# Fitting a minibinder to the last helix of TraM

The surface this binder covers is a long helical stretch at the C-terminal end of Escherichia coli TraM. It is mostly nonpolar: leucine, valine and methionine stand between low patches of alanine and glycine, while an arginine, an asparagine and a serine offer polar contacts. The 84-residue minibinder lays two helices along it.

Target sequence: SDQIEELIREIAAKHGIAVGRDDPVLILHTINARLMADSAAKQEEILAAFKEELEGIAHRWGEDAKAKAERMLNAALAASKDAMAKVMKDSAAQAAEAIRREIDDGLGRQLAAKVADARRVAMMNMIAGGMVLFAAALVVWASL

Starting design: SNREAEMAEIRALRAEQEAFVRAAEGILRAAKAQLRRLEDSGDDSPDTRRKMRKLRQAIRDVTQTIANQEATIGELISLYEMAQ

Predicted starting complex, target first:
Amino acid sequence: SDQIEELIREIAAKHGIAVGRDDPVLILHTINARLMADSAAKQEEILAAFKEELEGIAHRWGEDAKAKAERMLNAALAASKDAMAKVMKDSAAQAAEAIRREIDDGLGRQLAAKVADARRVAMMNMIAGGMVLFAAALVVWASL
Amino acid sequence: SNREAEMAEIRALRAEQEAFVRAAEGILRAAKAQLRRLEDSGDDSPDTRRKMRKLRQAIRDVTQTIANQEATIGELISLYEMAQ
Repeated sequence: SDQIEELIREIAAKHGIAVGRDDPVLILHTINARLMADSAAKQEEILAAFKEELEGIAHRWGEDAKAKAERMLNAALAASKDAMAKVMKDSAAQAAEAIRREIDDGLGRQLAAKVADARRVAMMNMIAGGMVLFAAALVVWASL
Repeated sequence: SNREAEMAEIRALRAEQEAFVRAAEGILRAAKAQLRRLEDSGDDSPDTRRKMRKLRQAIRDVTQTIANQEATIGELISLYEMAQ
């Protein structure tokens, strides 16, 4: 076809070789050109299918998150004033804590700070309580 | 790991608080038993009335102390669950 004539001209111009139209080498060129075109078309097909799959996955993830948020809001609205406030407060606290934990993988300092605060309160309670228990034991002893 | 060490500390703090509560409950039982003994004695002397007033105050103070310690135990349990 027209592509074969162009190739013959190019070979003659570039390499100084006259190739006949019936040369078996041109059969190999035709086969190779067809294989390359089929491969490129197949690759484009695969990439297009992959893109469609990714777009579908992203859309479904977005719709699922929206549906979950809507169901949570509807449940809160269906509850009584006090129950709705509790559900929203607990849900917001849980979501905030979960997000904080995920974002703050390197913030083990927050957990350590809460443990340190708990230790301080426990020690203060034991000191103050120990004084109360000692006084109470003296009262019991003195009453014998 | 760091998390495991913190969970072990929370467990140790809880155990200390629970041991303290057990000791406080023992003192509370002793104070209540002594108050009942004085009430059953029928003695109405000023000295006995003073002892009974002090025992009643001690019972109130120890009861409040137990309540405070139980609140701290509850917070330690919650913290342990959060650390898991």

All structures and outcomes here are computed, and none has been checked by experiment. Each design is made from the running best, initially the starting design, and compared with it. Mutations always refer to the binder.

## 1. E9I

What does E9I do in the first helix?

Prediction: Computed binding is about unchanged. Binder E9 lies against target V115 and forms a salt bridge with R119. Isoleucine cannot pair with a charge and meets target S91 instead, while the binder's N-terminus gains contacts with target Q94 and R101, which may compensate. The mutation is not kept.

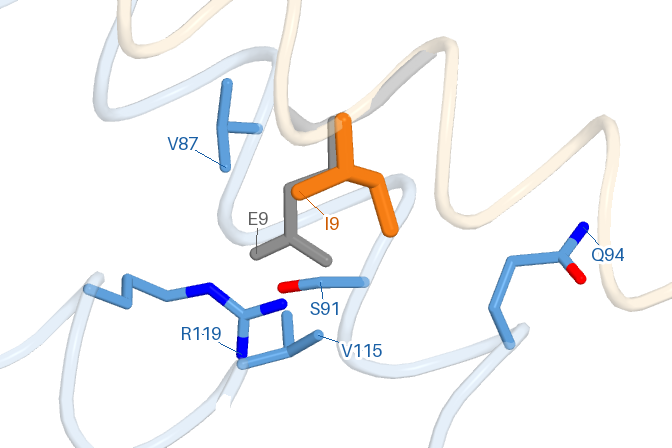
E9I, with the old binder overlaid on the new pose, shows the old side chain in gray, the new in orange, and target residues including S91, V115 and R119 in blue. Each close-up shows one of several predicted models, with close polar atoms joined by dashes; only those that persist from model to model count as bonds in the text.

## 2. F20H/Q34A/D61F

How does F20H/Q34A/D61F fare?

Prediction: It is predicted to bind worse. Binder F20 covers target G129 and G130, between M126 and L133, where the absence of side chains leaves room for a ring. Histidine hydrogen-bonds to the M126 backbone but loses G130 and L133. Binder A34 gives up the hydrogen bonds to target S143, and binder F61 only grazes target V132. Either set of lost contacts could be responsible.

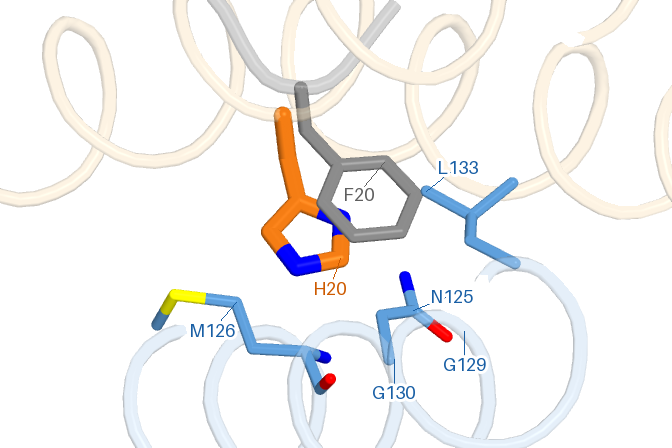
F20H beside target M126, G129, G130 and L133.

## 3. E9L/K51M/T72H

What follows from E9L/K51M/T72H?

Prediction: Computed binding goes down. Binder L9 keeps target V115 without the salt bridge, M51 adds target A142, and H72 trades a hydrogen bond with target N125 for one with the A118 backbone. Binder Q17 and Q34 also lose backbone hydrogen bonds, so the new contacts seem not to repay the polar ones lost.

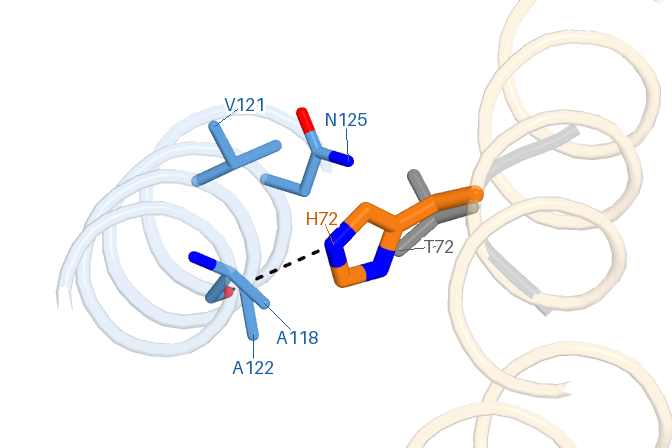
T72H with target A118, V121, A122 and N125.

## 4. L13D/L55T/T72H

Where does L13D/L55T/T72H rank?

Prediction: It brings a large predicted loss, and the binder cannot be placed reliably. Previously, binder L13 rested on target R119, and L55 on target V139, V140 and S143. Shorter, polar replacements plausibly weaken both patches, though H72 may contribute.

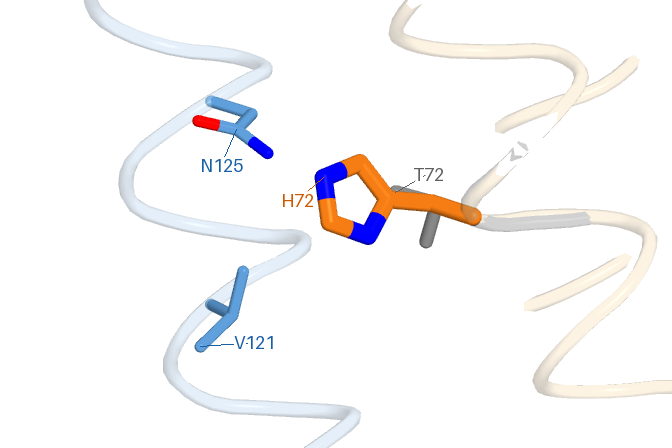
T72H near target V121 and N125, with the old binder overlaid on the new pose.

## 5. E9W

What happens with E9W alone?

Prediction: The design is predicted to bind far worse and has no dependable pose. Isoleucine lost the salt bridge to target R119 without a penalty, so tryptophan's bulk is the likelier cause.

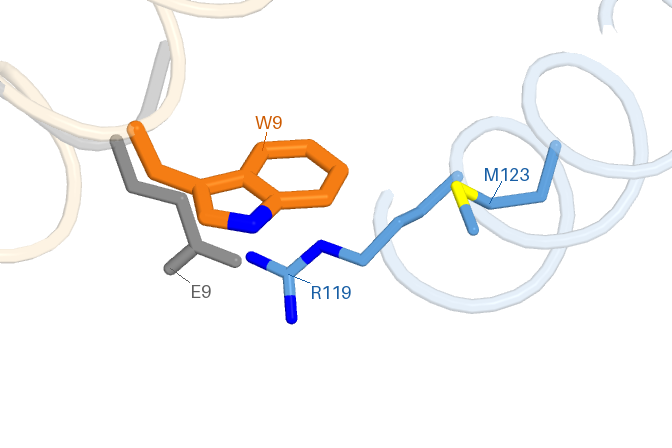
E9W in an overlay beside target R119 and M123.

## 6. E6L/Q34H/L55Q

How does E6L/Q34H/L55Q compare?

Prediction: It underperforms in silico. Binder L6 extends its contact from target L111 to A112 and V115. At the other end, binder H34 loses the hydrogen bonds to target S143, while Q55 gains one but leaves target V139 and V140. Those losses may outweigh the added packing.

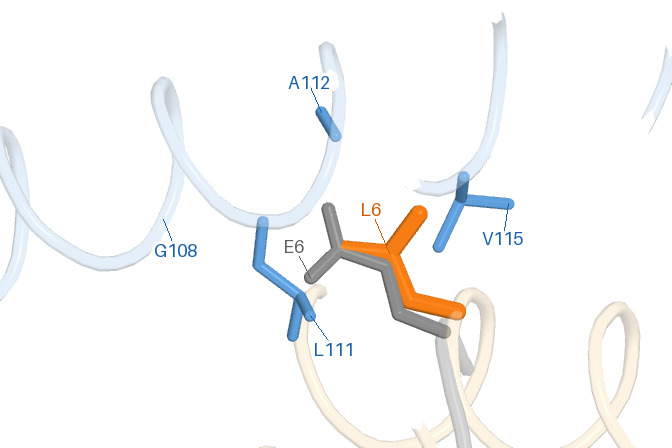
E6L among target G108, L111, A112 and V115.

## 7. E6K/Q17M/T65A

What is the effect of E6K/Q17M/T65A?

Prediction: Computed binding goes down sharply. The mutations reverse a charge beside target L111, remove the amide that bonds to target A122, and shrink the side chain over target G129. Without a trustworthy pose, the contacts cannot say which matters.

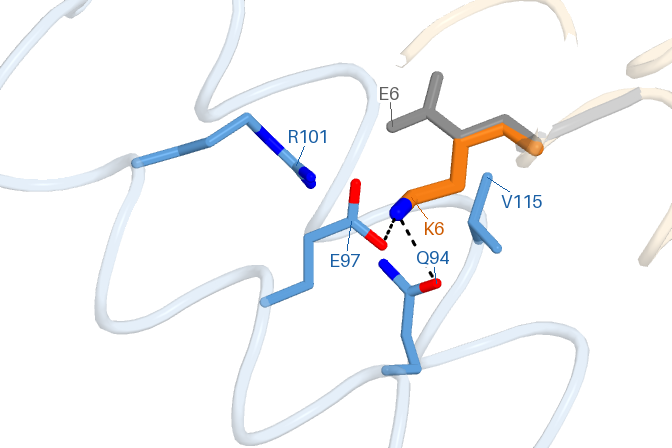
E6K in an overlay with target Q94, E97, R101 and V115.

## 8. L13E/F20H/Q69N

What comes of L13E/F20H/Q69N?

Prediction: The combination is predicted to be deleterious. Binder residue 13 shifts from target R119 to A122, H20 hydrogen-bonds to the target G130 backbone, and N69 loses the bond to target N125. Replacing two nonpolar interface residues with polar ones may be costly, since polar groups must shed water to be buried.

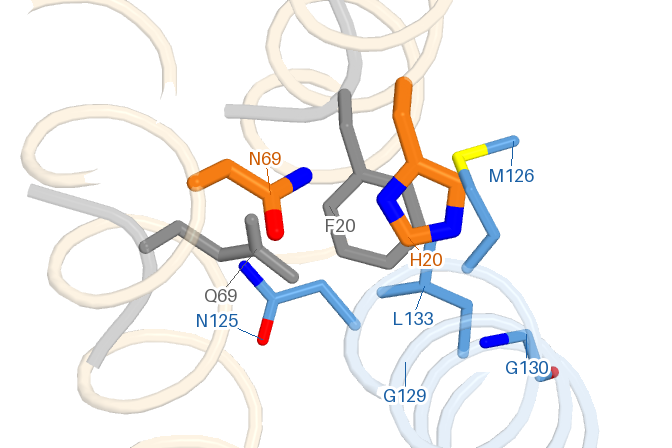
F20H and Q69N with target N125, M126, G129, G130 and L133.

## 9. E6L

What does E6L do by itself?

Prediction: It gives a slight predicted gain and becomes the running best. Glutamate touched only target L111, whereas leucine also reaches A112 and V115, a nonpolar cluster that should suit it. The loss in design 6 therefore probably came from Q34H, L55Q or both.

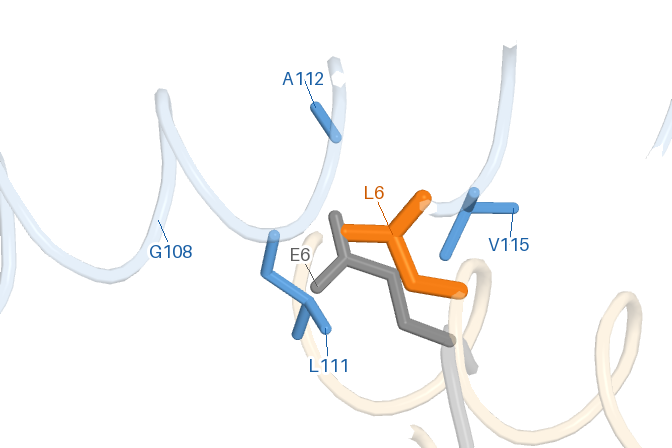
E6L beside target L111, A112 and V115.

## 10. Q17V/K54N/T72N

With L6 in place, how does Q17V/K54N/T72N fare?

Prediction: It is predicted to bind slightly better, and all three mutations carry forward. Binder residue 17 exchanges its hydrogen bond and packing at target A122 for nonpolar contact with M126, while binder L13 picks up A122. Binder N54 still meets target V139, and N72 retains the hydrogen bond to target N125. No single mutation can take the credit.

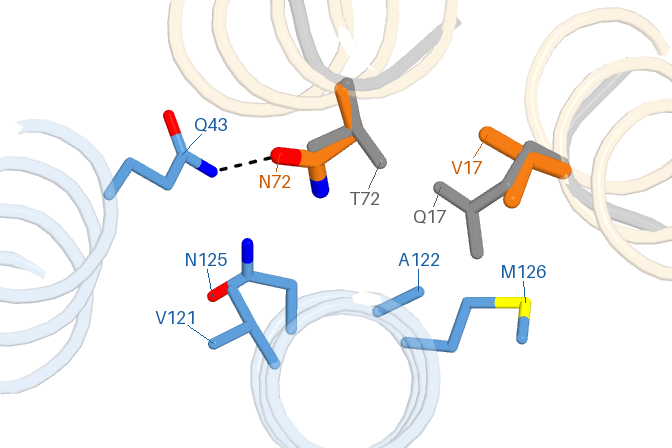
T72N and Q17V in an overlay with target V121, A122, N125 and M126.

## 11. E9D/E75M/M82I

Where does E9D/E75M/M82I land?

Prediction: It is predicted to bind worse. The shorter binder D9 loses the salt bridge to target R119. Binder M75 and I82, at positions with little previous contact, meet another region: target L28, F50, K51 and L54, and target A58 and W61, respectively. Some contacts with target N125, M126 and S143 disappear, suggesting a poorer fit at the main site.

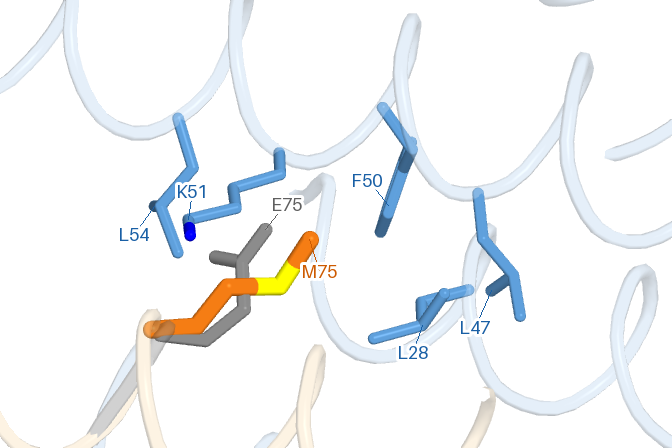
E75M in an overlay with target L28, F50, K51 and L54.

## 12. Q69N

What does Q69N do alone in the second helix?

Prediction: Computed binding goes up, making this the running best. Glutamine lay against target N125 and hydrogen-bonded to its backbone, whereas the shorter asparagine only brushes N125 and M126. Packing is also lost elsewhere, so the contacts do not explain the gain. In design 8, the accompanying mutations may have masked a benefit.

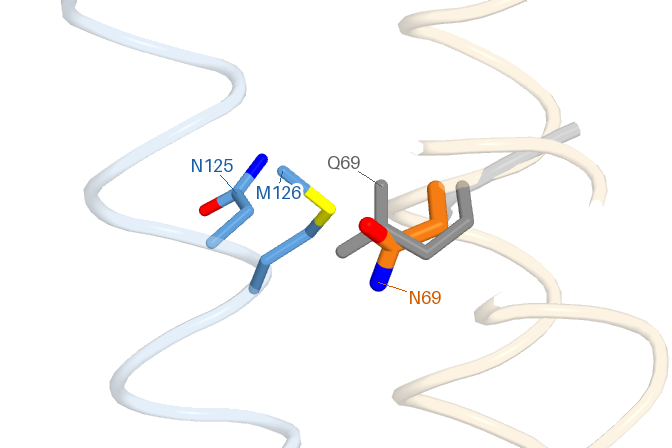
Q69N next to target N125 and M126.

## 13. N68Q

What about N68Q, one position earlier?

Prediction: It is predicted to be neutral and is not kept. Both amides scarcely reach target N125, consistent with a position at the edge of the interface.

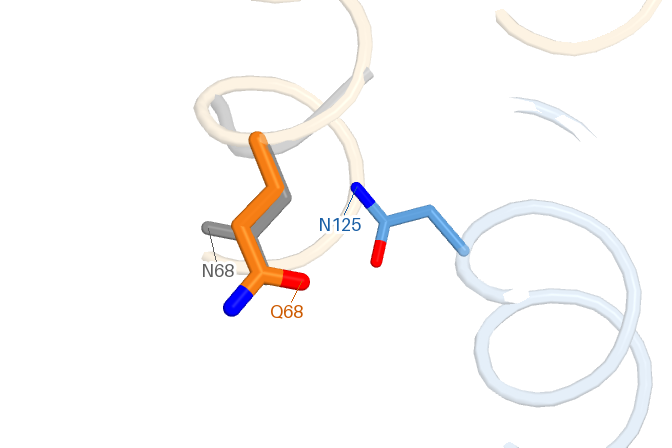
N68Q near target N125.

## 14. T65K

How does the design respond to T65K?

Prediction: Computed binding holds about level, so threonine stays. Lysine keeps the contact with target G129 and adds V132, presumably through its hydrocarbon stem. Touching more surface does not necessarily bring a predicted gain.

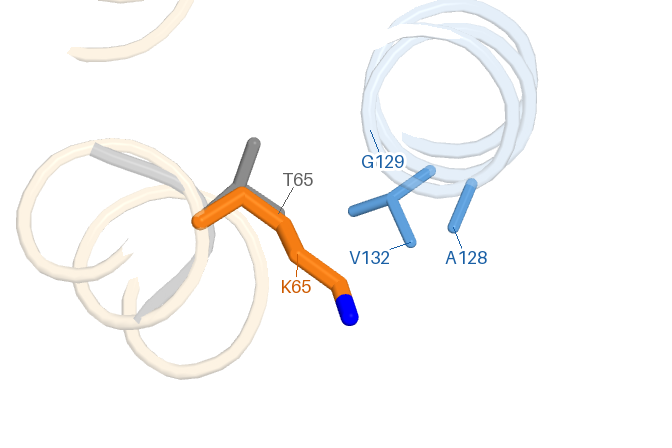
T65K with target A128, G129 and V132.

## 15. L38H/K51Y/N72M

What results from L38H/K51Y/N72M?

Prediction: It roughly ties in silico, and the running best stands. Binder M72 swaps the hydrogen bond to target N125 for wider packing across A118, V121 and A122. At target S143, binder Y51 maintains contact, and binder H38 and R37 gain backbone hydrogen bonds as Q34 loses one. These exchanges may cancel.

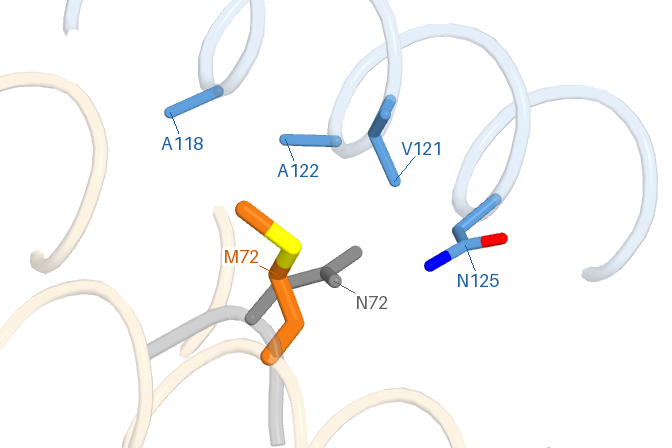
N72M beside target A118, V121, A122 and N125.

## 16. L13Y/E16L/L55M

How does L13Y/E16L/L55M compare?

Prediction: It underperforms badly in silico, leaving the pose uncertain. Binder L13 had fitted against target R119 and A122, and L55 against target V139 and V140, while E16 hardly reached target M126. The new side chains are largely hydrophobic, so shape may matter too, but their effects cannot be separated.

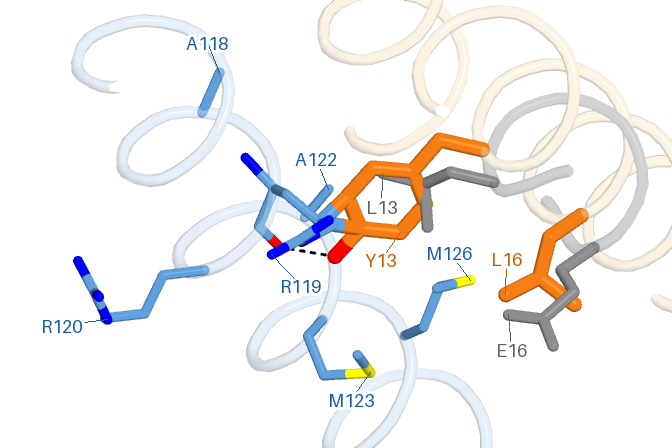
L13Y and E16L in an overlay with target R119, A122, M123 and M126.

## What the target wants

The best overall is design 12, which carries E6L/Q17V/K54N/Q69N/T72N. It is predicted to bind far better than the start, with moderate confidence in its modelled interface.

Final sequence: SNREALMAEIRALRAEVEAFVRAAEGILRAAKAQLRRLEDSGDDSPDTRRKMRNLRQAIRDVTQTIANNEANIGELISLYEMAQ

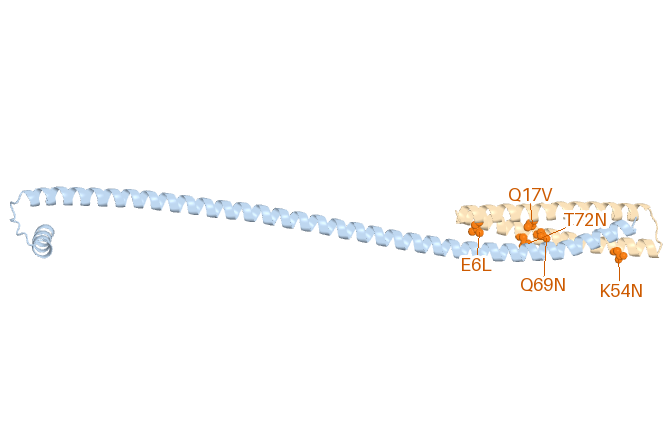
The final complex, with the target in pale blue, the binder in pale orange and side chains that differ from the start as orange spheres.

The predictions favor a strip of nonpolar side chains matched to the target helix. Binder L6 and I10 cover the patch around target V115, L13 meets target R119 and A122, and V17 meets target M126. The ring of binder F20 lies over the glycine pair, with binder A24, I27 and V62 around target L133. Binder L55 covers target V139 and V140.

The favored design adds polar partners: binder E9 for target R119, N72 for target N125, and Q34 for target S143. Neutral variants suggest that the first two are replaceable. Single mutations support leucine at binder position 6 and the shorter amide at 69, while positions 65 and 68 tolerate the longer side chains tried.

The predictions argue against tryptophan at binder position 9. They also disfavor replacing binder L13, F20, Q34 or L55: every design that does so is predicted to bind worse, although each carries other mutations as well.